# Mutations in a nanobody designed against a 10 kDa chaperonin

The target was a 10 kDa chaperonin from the Terrabacteria group, a member of the GroES family of protein-folding helpers. The binder was a 125-residue nanobody.

Target sequence: MIKPINDYVLLEEVMQETTTKSGIIVNTEEEPEDNIGLVVAVSDSVKNIKVNDKVIFESYHTKKVKHDGKEYLMISEKDILGIIE

Starting nanobody: QVQLVESGGGSVQAGGSLRLSCAASGSVSSLKVMGWFRQAPGKEREGVAALIVSTGATYYANSVKGRFTVSLDNAKNTVYLQMNSLKPEDTALYYCAAATKLYRNYLNPLRYDYWGQGTQVTVSA

Structure prediction before any mutation:
Amino acid sequence: MIKPINDYVLLEEVMQETTTKSGIIVNTEEEPEDNIGLVVAVSDSVKNIKVNDKVIFESYHTKKVKHDGKEYLMISEKDILGIIE
Amino acid sequence: QVQLVESGGGSVQAGGSLRLSCAASGSVSSLKVMGWFRQAPGKEREGVAALIVSTGATYYANSVKGRFTVSLDNAKNTVYLQMNSLKPEDTALYYCAAATKLYRNYLNPLRYDYWGQGTQVTVSA
């Protein structure tokens, strides 16, 4: 498990959902949701974001990280734009 | 792949408890969500509970909240469903399922890639 430091947050990508006009969810695309991530870990200095929050983030500032065959995103707390409630 | 094998089903009287187990084998490191679903005769398969592997967060259908608990033993790659205060309405074939991707609705069966064969739970009045 990666432990973020220096105000960094560890994310997993959340996939895009596609609905038809009838409201039926159709999995026709496997691309990530537009800048939505699930918080997996936070550095000790991060106060307003916790594990399992879903967040909207600024993609230009992400670092893709692979660890033990699993892919993550790392980003500074300042580049997280909001928490989805 | 991934193989999922459920166990622990059976018959109990209303108010009783059962614990279901689901052992995962194969490419288990790819799994991101583990879920339990159920299907009663003549009904569609419905989500019961789900667990996010990376965070340990759990989600429940409203009909089972406070009565059912999902948990994961990472060392054994086994997910459990503890079912307490069982009602006749809980009678169904229960399925273990696993997903390799995160979506926003963890109780949607269309988002799950691997399925077990099911274990029967019968609750008599």

The site combined strand and loop residues of the target: acidic Glu12 and Glu17, nonpolar Met15, Leu38 and Val40, and polar Asn52 and Lys54. All three nanobody CDR loops approached it. Numbering is sequential along each chain, and residues belong to the nanobody unless assigned to the target.

All structures and binding effects were computed, and none was measured. Each mutant was made from, and compared with, the current lead, initially the starting nanobody.

## S54A/Y106R

S54A/Y106R was predicted to bind far worse, and could not be placed reliably. Ser54 in CDR2 had hydrogen-bonded to target Glu12, which alanine's side chain cannot do. Arginine at CDR3 position 106 may also have been repelled by target Lys54, against which the tyrosine had rested.

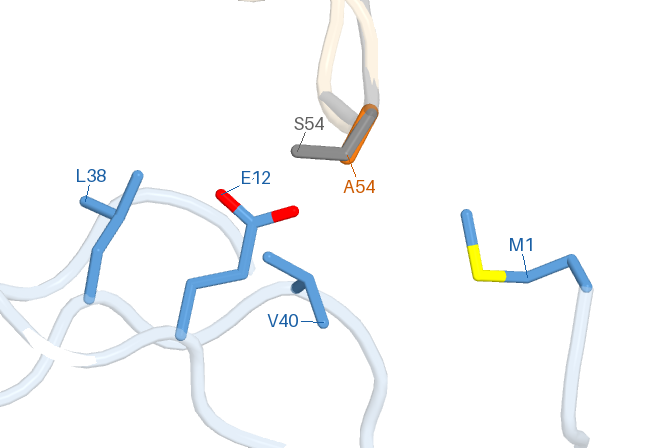
S54A near target Glu12, Leu38 and Val40, with the old side chain gray, the new one orange and target residues blue. Each close-up shows one of several predicted models, with close polar atoms joined by dashes; the text counts only contacts that most of the models share.

## R104N/L110E

Predicted binding was stronger for R104N/L110E. In CDR3, Asn104 kept the backbone hydrogen bond to target Glu17 and added a bond to target Lys54, plausibly because a neutral amide suits a lysine neighbour better than arginine does. Position 110 remained peripheral, and Tyr106 lost its packing against that lysine. The mutations were not separated, and both entered the current lead.

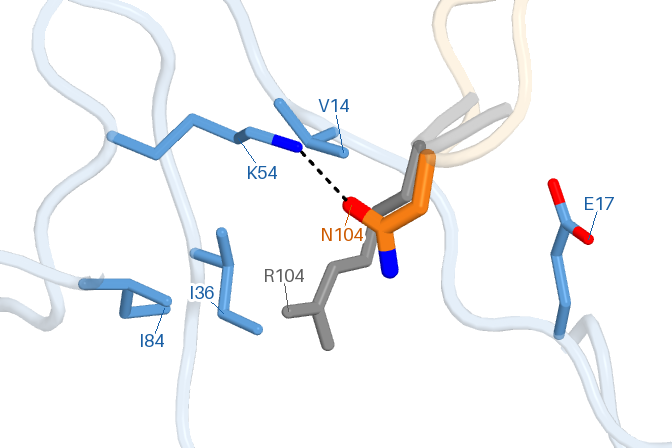
R104N with target Val14, Glu17 and Lys54.

## S54T/Y59R

S54T/Y59R scored far below the current lead, with no dependable pose. Threonine retains a hydroxyl, but its extra methyl may have crowded the space by target Glu12 and Val40. The mutant also removed CDR2 Tyr59, a hydrogen-bond partner of target Asn52.

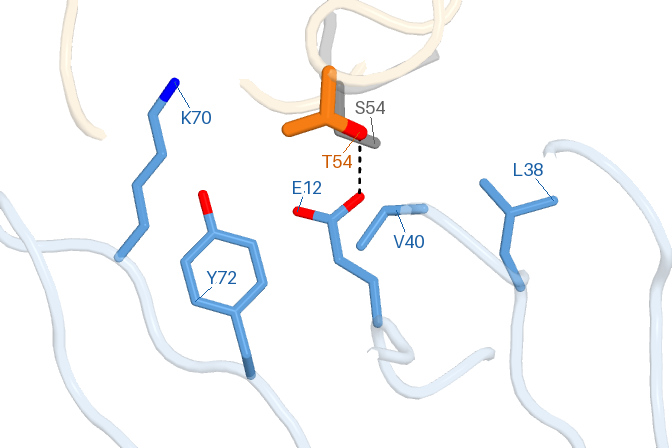
S54T with target Glu12, Leu38 and Val40.

## Y59R

Y59R alone was expected to be a weaker binder. The flexible arginine only grazed target Asn52, where tyrosine had made a hydrogen bond. This milder loss suggested that S54T had added to the preceding one.

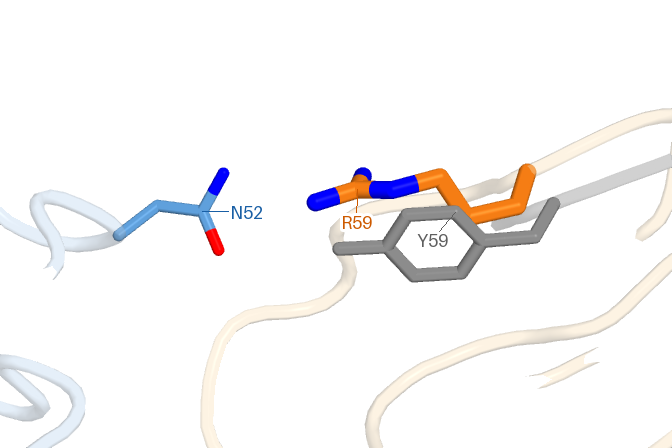
Y59R beside target Asn52.

## T55F/Y59H

Predicted binding was weaker with T55F/Y59H. In CDR2, Phe55 extended the threonine's packing to target Val40, but neither it nor His59 hydrogen-bonded to target Asn52. The salt bridge from Lys32 to target Glu12 also disappeared, as did the contact of Leu102 with target Val14. Added nonpolar surface apparently did not compensate.

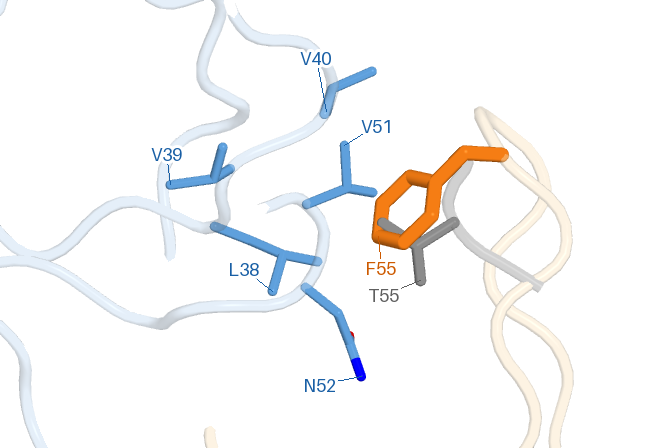
T55F with target Leu38, Val40, Val51 and Asn52.

## Y103E/R111K

The CDR3 mutant Y103E/R111K was predicted to bind much worse, and its placement was uncertain. Tyr103 had lain against target Met15 and Glu17, and Arg111 against target Ile25. Glutamate probably suited neither the methionine nor the neighbouring negative charge, although the lysine may have contributed.

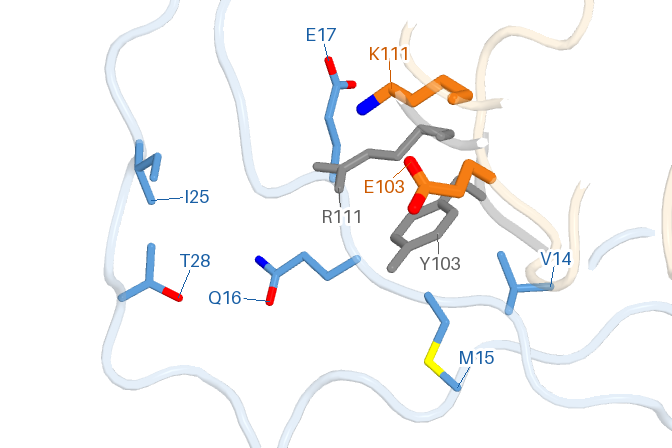
Y103E/R111K with target Met15, Glu17 and Ile25.

## L102Y

L102Y scored far below the current lead and yielded no trustworthy complex. Leu102 in CDR3 had nestled against target Glu12, Val14 and Leu38 while its backbone hydrogen-bonded to that of target Met15. A rigid aromatic ring may have fitted this space poorly.

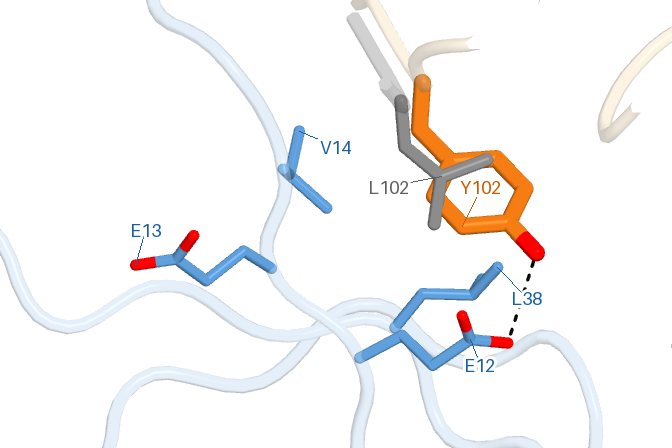
L102Y with target Glu12, Val14 and Leu38.

## S29N/Y103I

S29N/Y103I was expected to be a weaker binder. In CDR1, Asn29 improved on the serine's marginal contact, bonding to the backbone of target Asp68 and touching target Lys70. Ile103 still met target Met15 and Glu17, and Arg111 gained contact with that glutamate. However, Tyr59 lost its bond to target Asn52, which may have outweighed these gains.

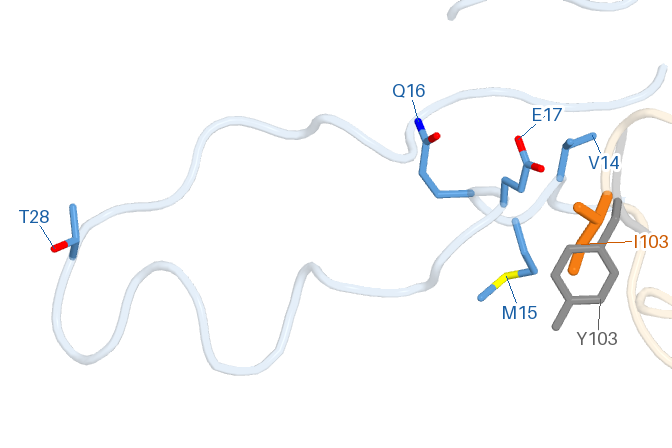
Y103I with target Met15, Gln16 and Glu17.

## Y103H/N108F

Predicted binding was much weaker for Y103H/N108F. His103 retained the tyrosine's contacts with target Met15 and Glu17, and CDR3 position 108 made no lasting contact before or after. The contacts did not explain the loss.

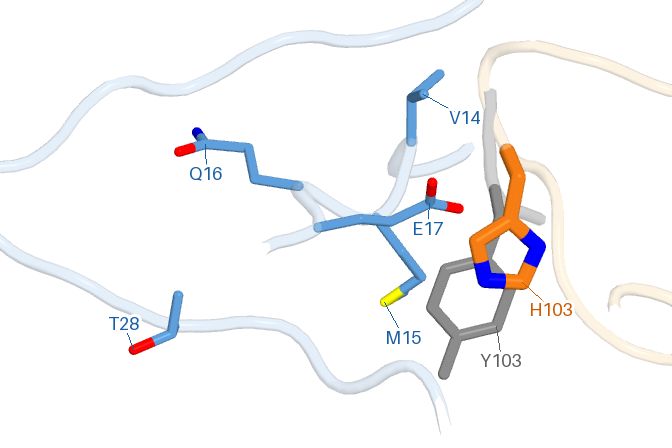
Y103H with target Met15, Gln16 and Glu17.

## I52Y

I52Y scored below the current lead. This CDR2 tyrosine pressed against target Leu38, which isoleucine had only brushed, and Lys101 gained a salt bridge to target Glu30. Yet Thr55 lost packing with target Asn52, and Leu102 with target Val14, suggesting that the ring displaced its neighbours.

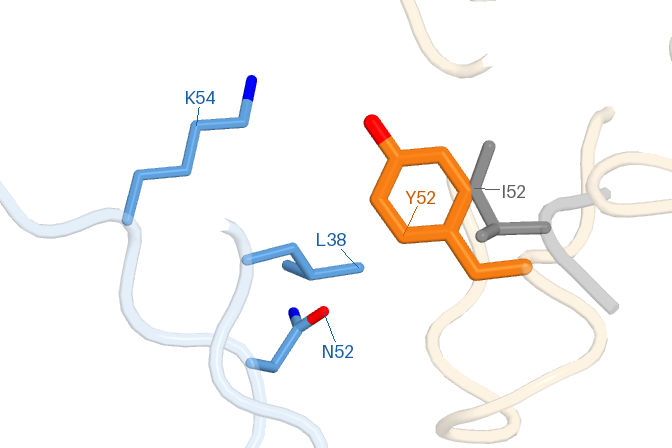
I52Y with target Leu38, Asn52 and Lys54.

## A57I

A57I was predicted to bind far worse. Both side chains touched target Asn52 from CDR2, but the mutant lacked the hydrogen bond from Tyr59 to that residue. The branched isoleucine probably obstructed this arrangement.

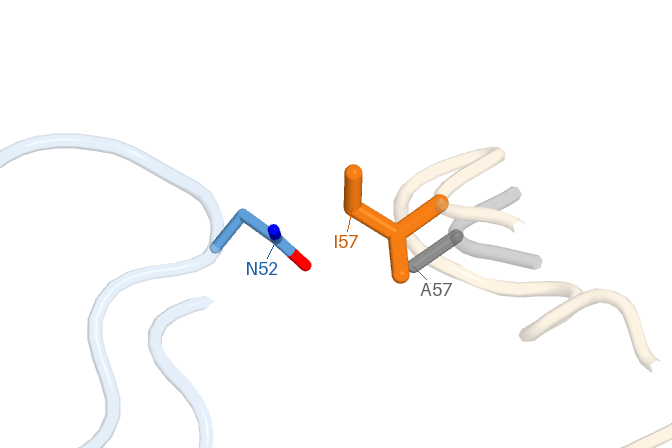
A57I beside target Asn52.

## Y103H/R111N

Predicted binding was weaker for Y103H/R111N. His103 kept contact with target Met15 but not Glu17. Asn111 gave up the arginine's packing against target Ile25 and only skimmed target Glu17 and Thr18. Both shorter side chains thus seemed to cover less of the target.

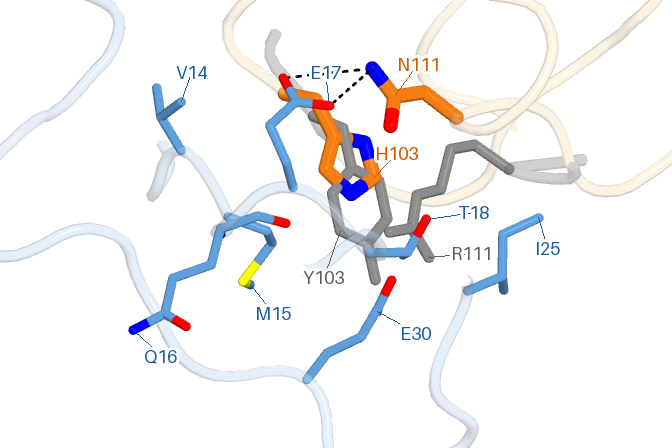
Y103H/R111N with target Met15, Glu17, Thr18 and Ile25.

## K32Y

K32Y was expected to be a stronger binder, and became the current lead. In place of the lysine's salt bridge to target Glu12, Tyr32 lay against target Glu12 and Lys70 and hydrogen-bonded to the backbone of target Glu71. Ser29 gained a bond to the backbone of target Asp68, and the Leu31 backbone one to target Lys70, although Leu102 lost contact with target Glu12. The ring and hydroxyl appeared to anchor CDR1 more broadly than the charge had.

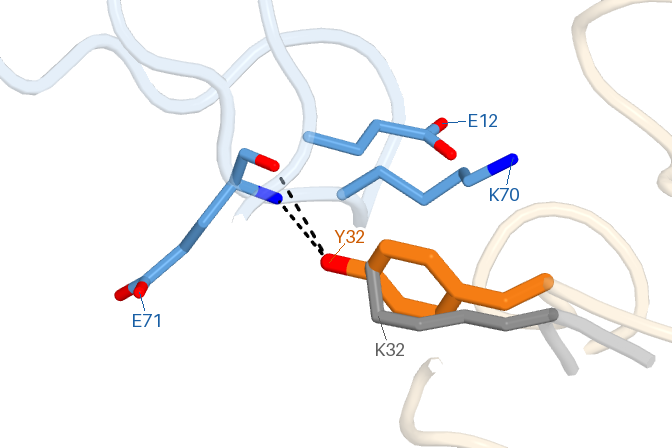
K32Y with target Glu12, Lys70 and Glu71.

## Y32N/N104H

Y32N/N104H scored far below the current lead. Asn32 still touched target Lys70 but lost target Glu12 and the bond to Glu71, probably for lack of reach. His104 kept the bond to target Lys54 and added contacts with target Val14, Glu33 and Ile36, while Leu102 shifted from target Val14 to Glu12. Neither mutation's effect was isolated.

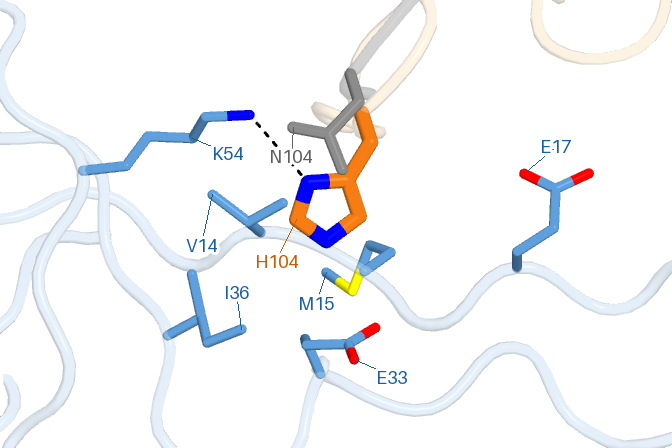
N104H with target Val14, Glu33, Ile36 and Lys54.

## S54W/Y103K

S54W/Y103K was predicted to bind much worse, and no reliable pose emerged. Tryptophan was probably too large for the serine's place by target Glu12 and Val40, while lysine removed the ring that had rested on target Met15.

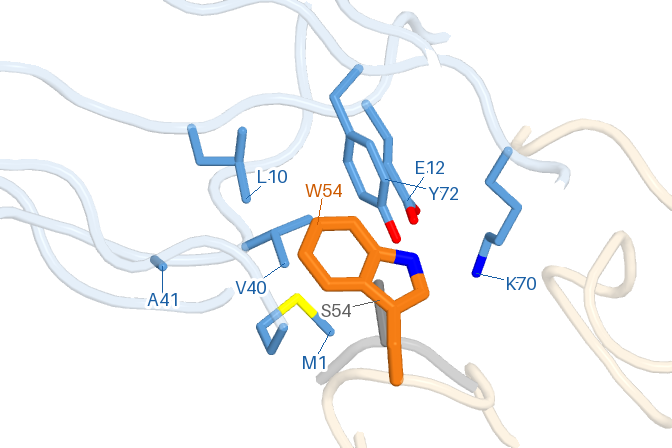
S54W, laid onto the earlier design's pose, with target Glu12, Val40, Lys70 and Tyr72.

## S29Y/Y106E

Predicted binding was weaker with S29Y/Y106E. Glu106 formed a salt bridge with target Lys54, which the tyrosine had scarcely reached, and Ala57 regained contact with target Asn52. However, Tyr29 lost the serine's packing and hydrogen bond with target Asp68, possibly the greater cost.

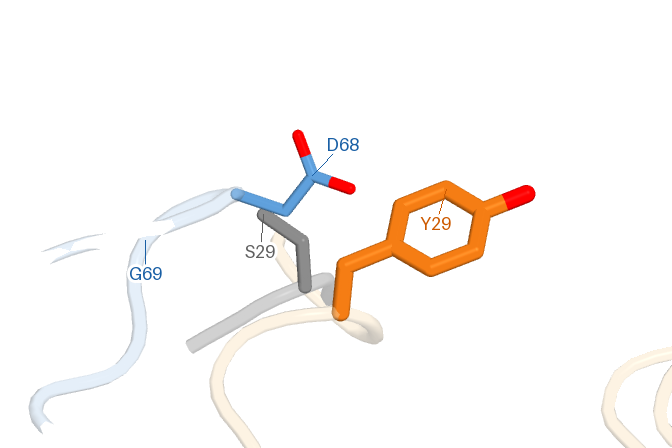
S29Y with target Asp68 and Gly69.

## L102F

L102F was expected to be a far weaker binder. Phe102 kept the backbone bond to target Met15 and the contact with target Leu38, but exchanged target Val14 for Glu12. Together with L102Y, this suggested a site shaped for a branched aliphatic side chain.

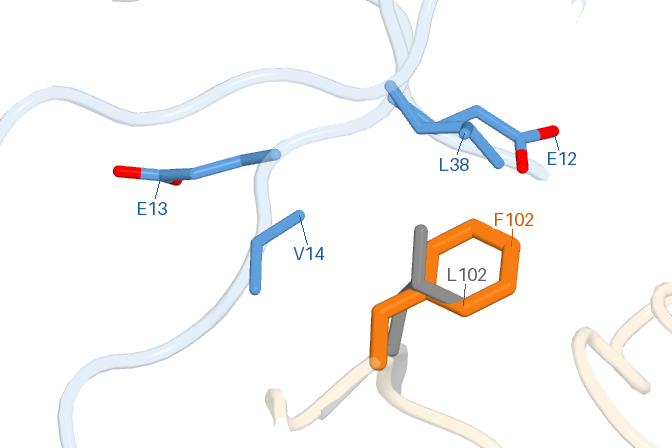
L102F with target Glu12, Val14 and Leu38.

## L31F/I52L

L31F/I52L was predicted to bind better, and became the current lead. The mutated positions kept their partners: the Phe31 backbone bonded to target Lys70, and Leu52 met target Leu38. The gains lay nearby, where Ser54 and the Ser29 backbone bonded to target Lys70 and Ser30 touched target Gly69. The pair may have reseated CDR1 and CDR2, but neither mutation could be credited alone.

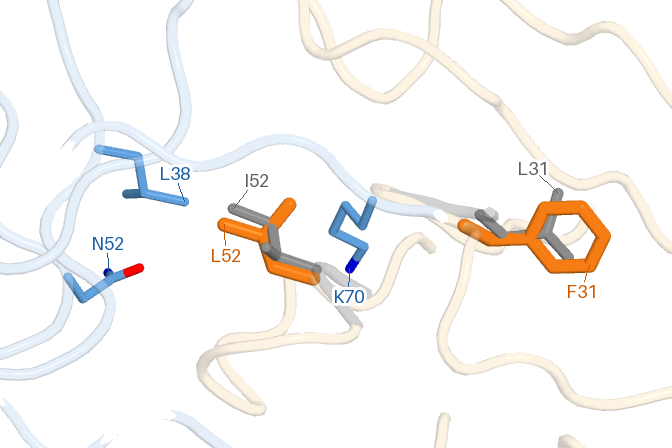
L31F/I52L with target Leu38, Asn52 and Lys70.

## Y103N

Y103N scored far below the current lead. The small, polar asparagine hardly reached target Met15, against which the tyrosine had packed. Ser30 also lost target Gly69, although Leu102 regained target Glu12. This single mutation supported the value of a broad ring beside the methionine.

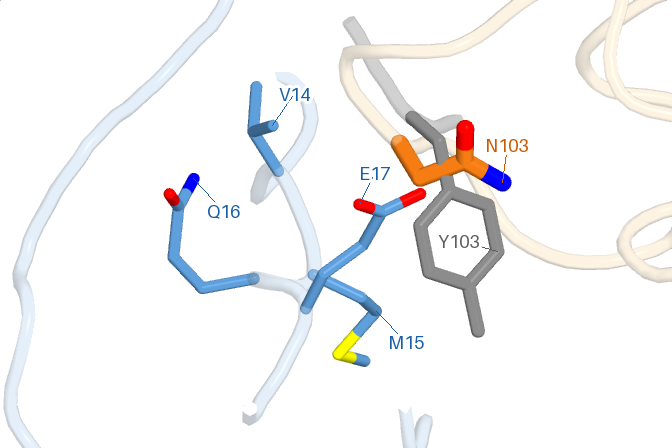
Y103N with target Val14, Met15 and Glu17.

## The final design

The best design overall carried L31F/K32Y/I52L/R104N/L110E. It was predicted to bind far better than the starting nanobody, with a confidently modelled interface.

Final nanobody: QVQLVESGGGSVQAGGSLRLSCAASGSVSSFYVMGWFRQAPGKEREGVAALLVSTGATYYANSVKGRFTVSLDNAKNTVYLQMNSLKPEDTALYYCAAATKLYNNYLNPERYDYWGQGTQVTVSA

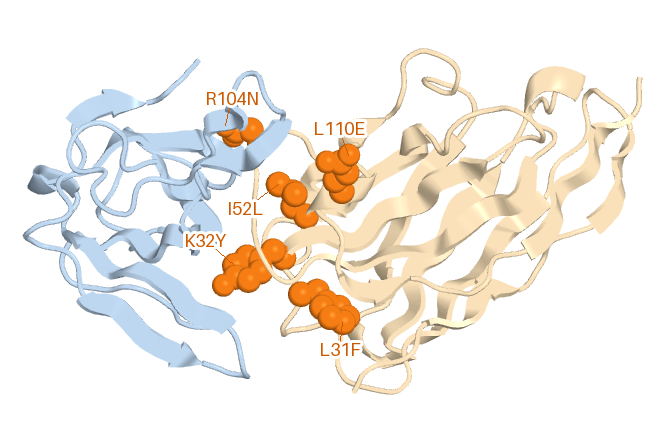
The final complex, with the target pale blue, the nanobody pale orange and side chains differing from the start as orange spheres.

## What the predictions favored at this site

In CDR1, the predictions favored Tyr32 against target Glu12, Lys70 and Glu71, with the backbones of Ser29 and Phe31 bonding to target Lys70. In CDR2, they favored aliphatic Leu52 on target Leu38, a small hydroxyl at Ser54 for target Glu12 and Lys70, and Thr55 and Tyr59 bonding to target Asn52, with Ala57 left small.

In CDR3, the preferred arrangement placed Leu102 against target Val14 and Leu38, its backbone paired with target Met15, and Tyr103 against that methionine. Neutral, polar Asn104 and Tyr106 bonded to target Lys54, and Arg111 formed a salt bridge with target Glu17.

The predictions argued against aromatic rings at 52 and 102, branched bulk at 57, and replacing Tyr59 or Tyr103. Mutants replacing Ser54 also fared very poorly, although each carried a second mutation. A new contact or salt bridge often accompanied weaker predicted binding when existing hydrogen bonds or packing were lost.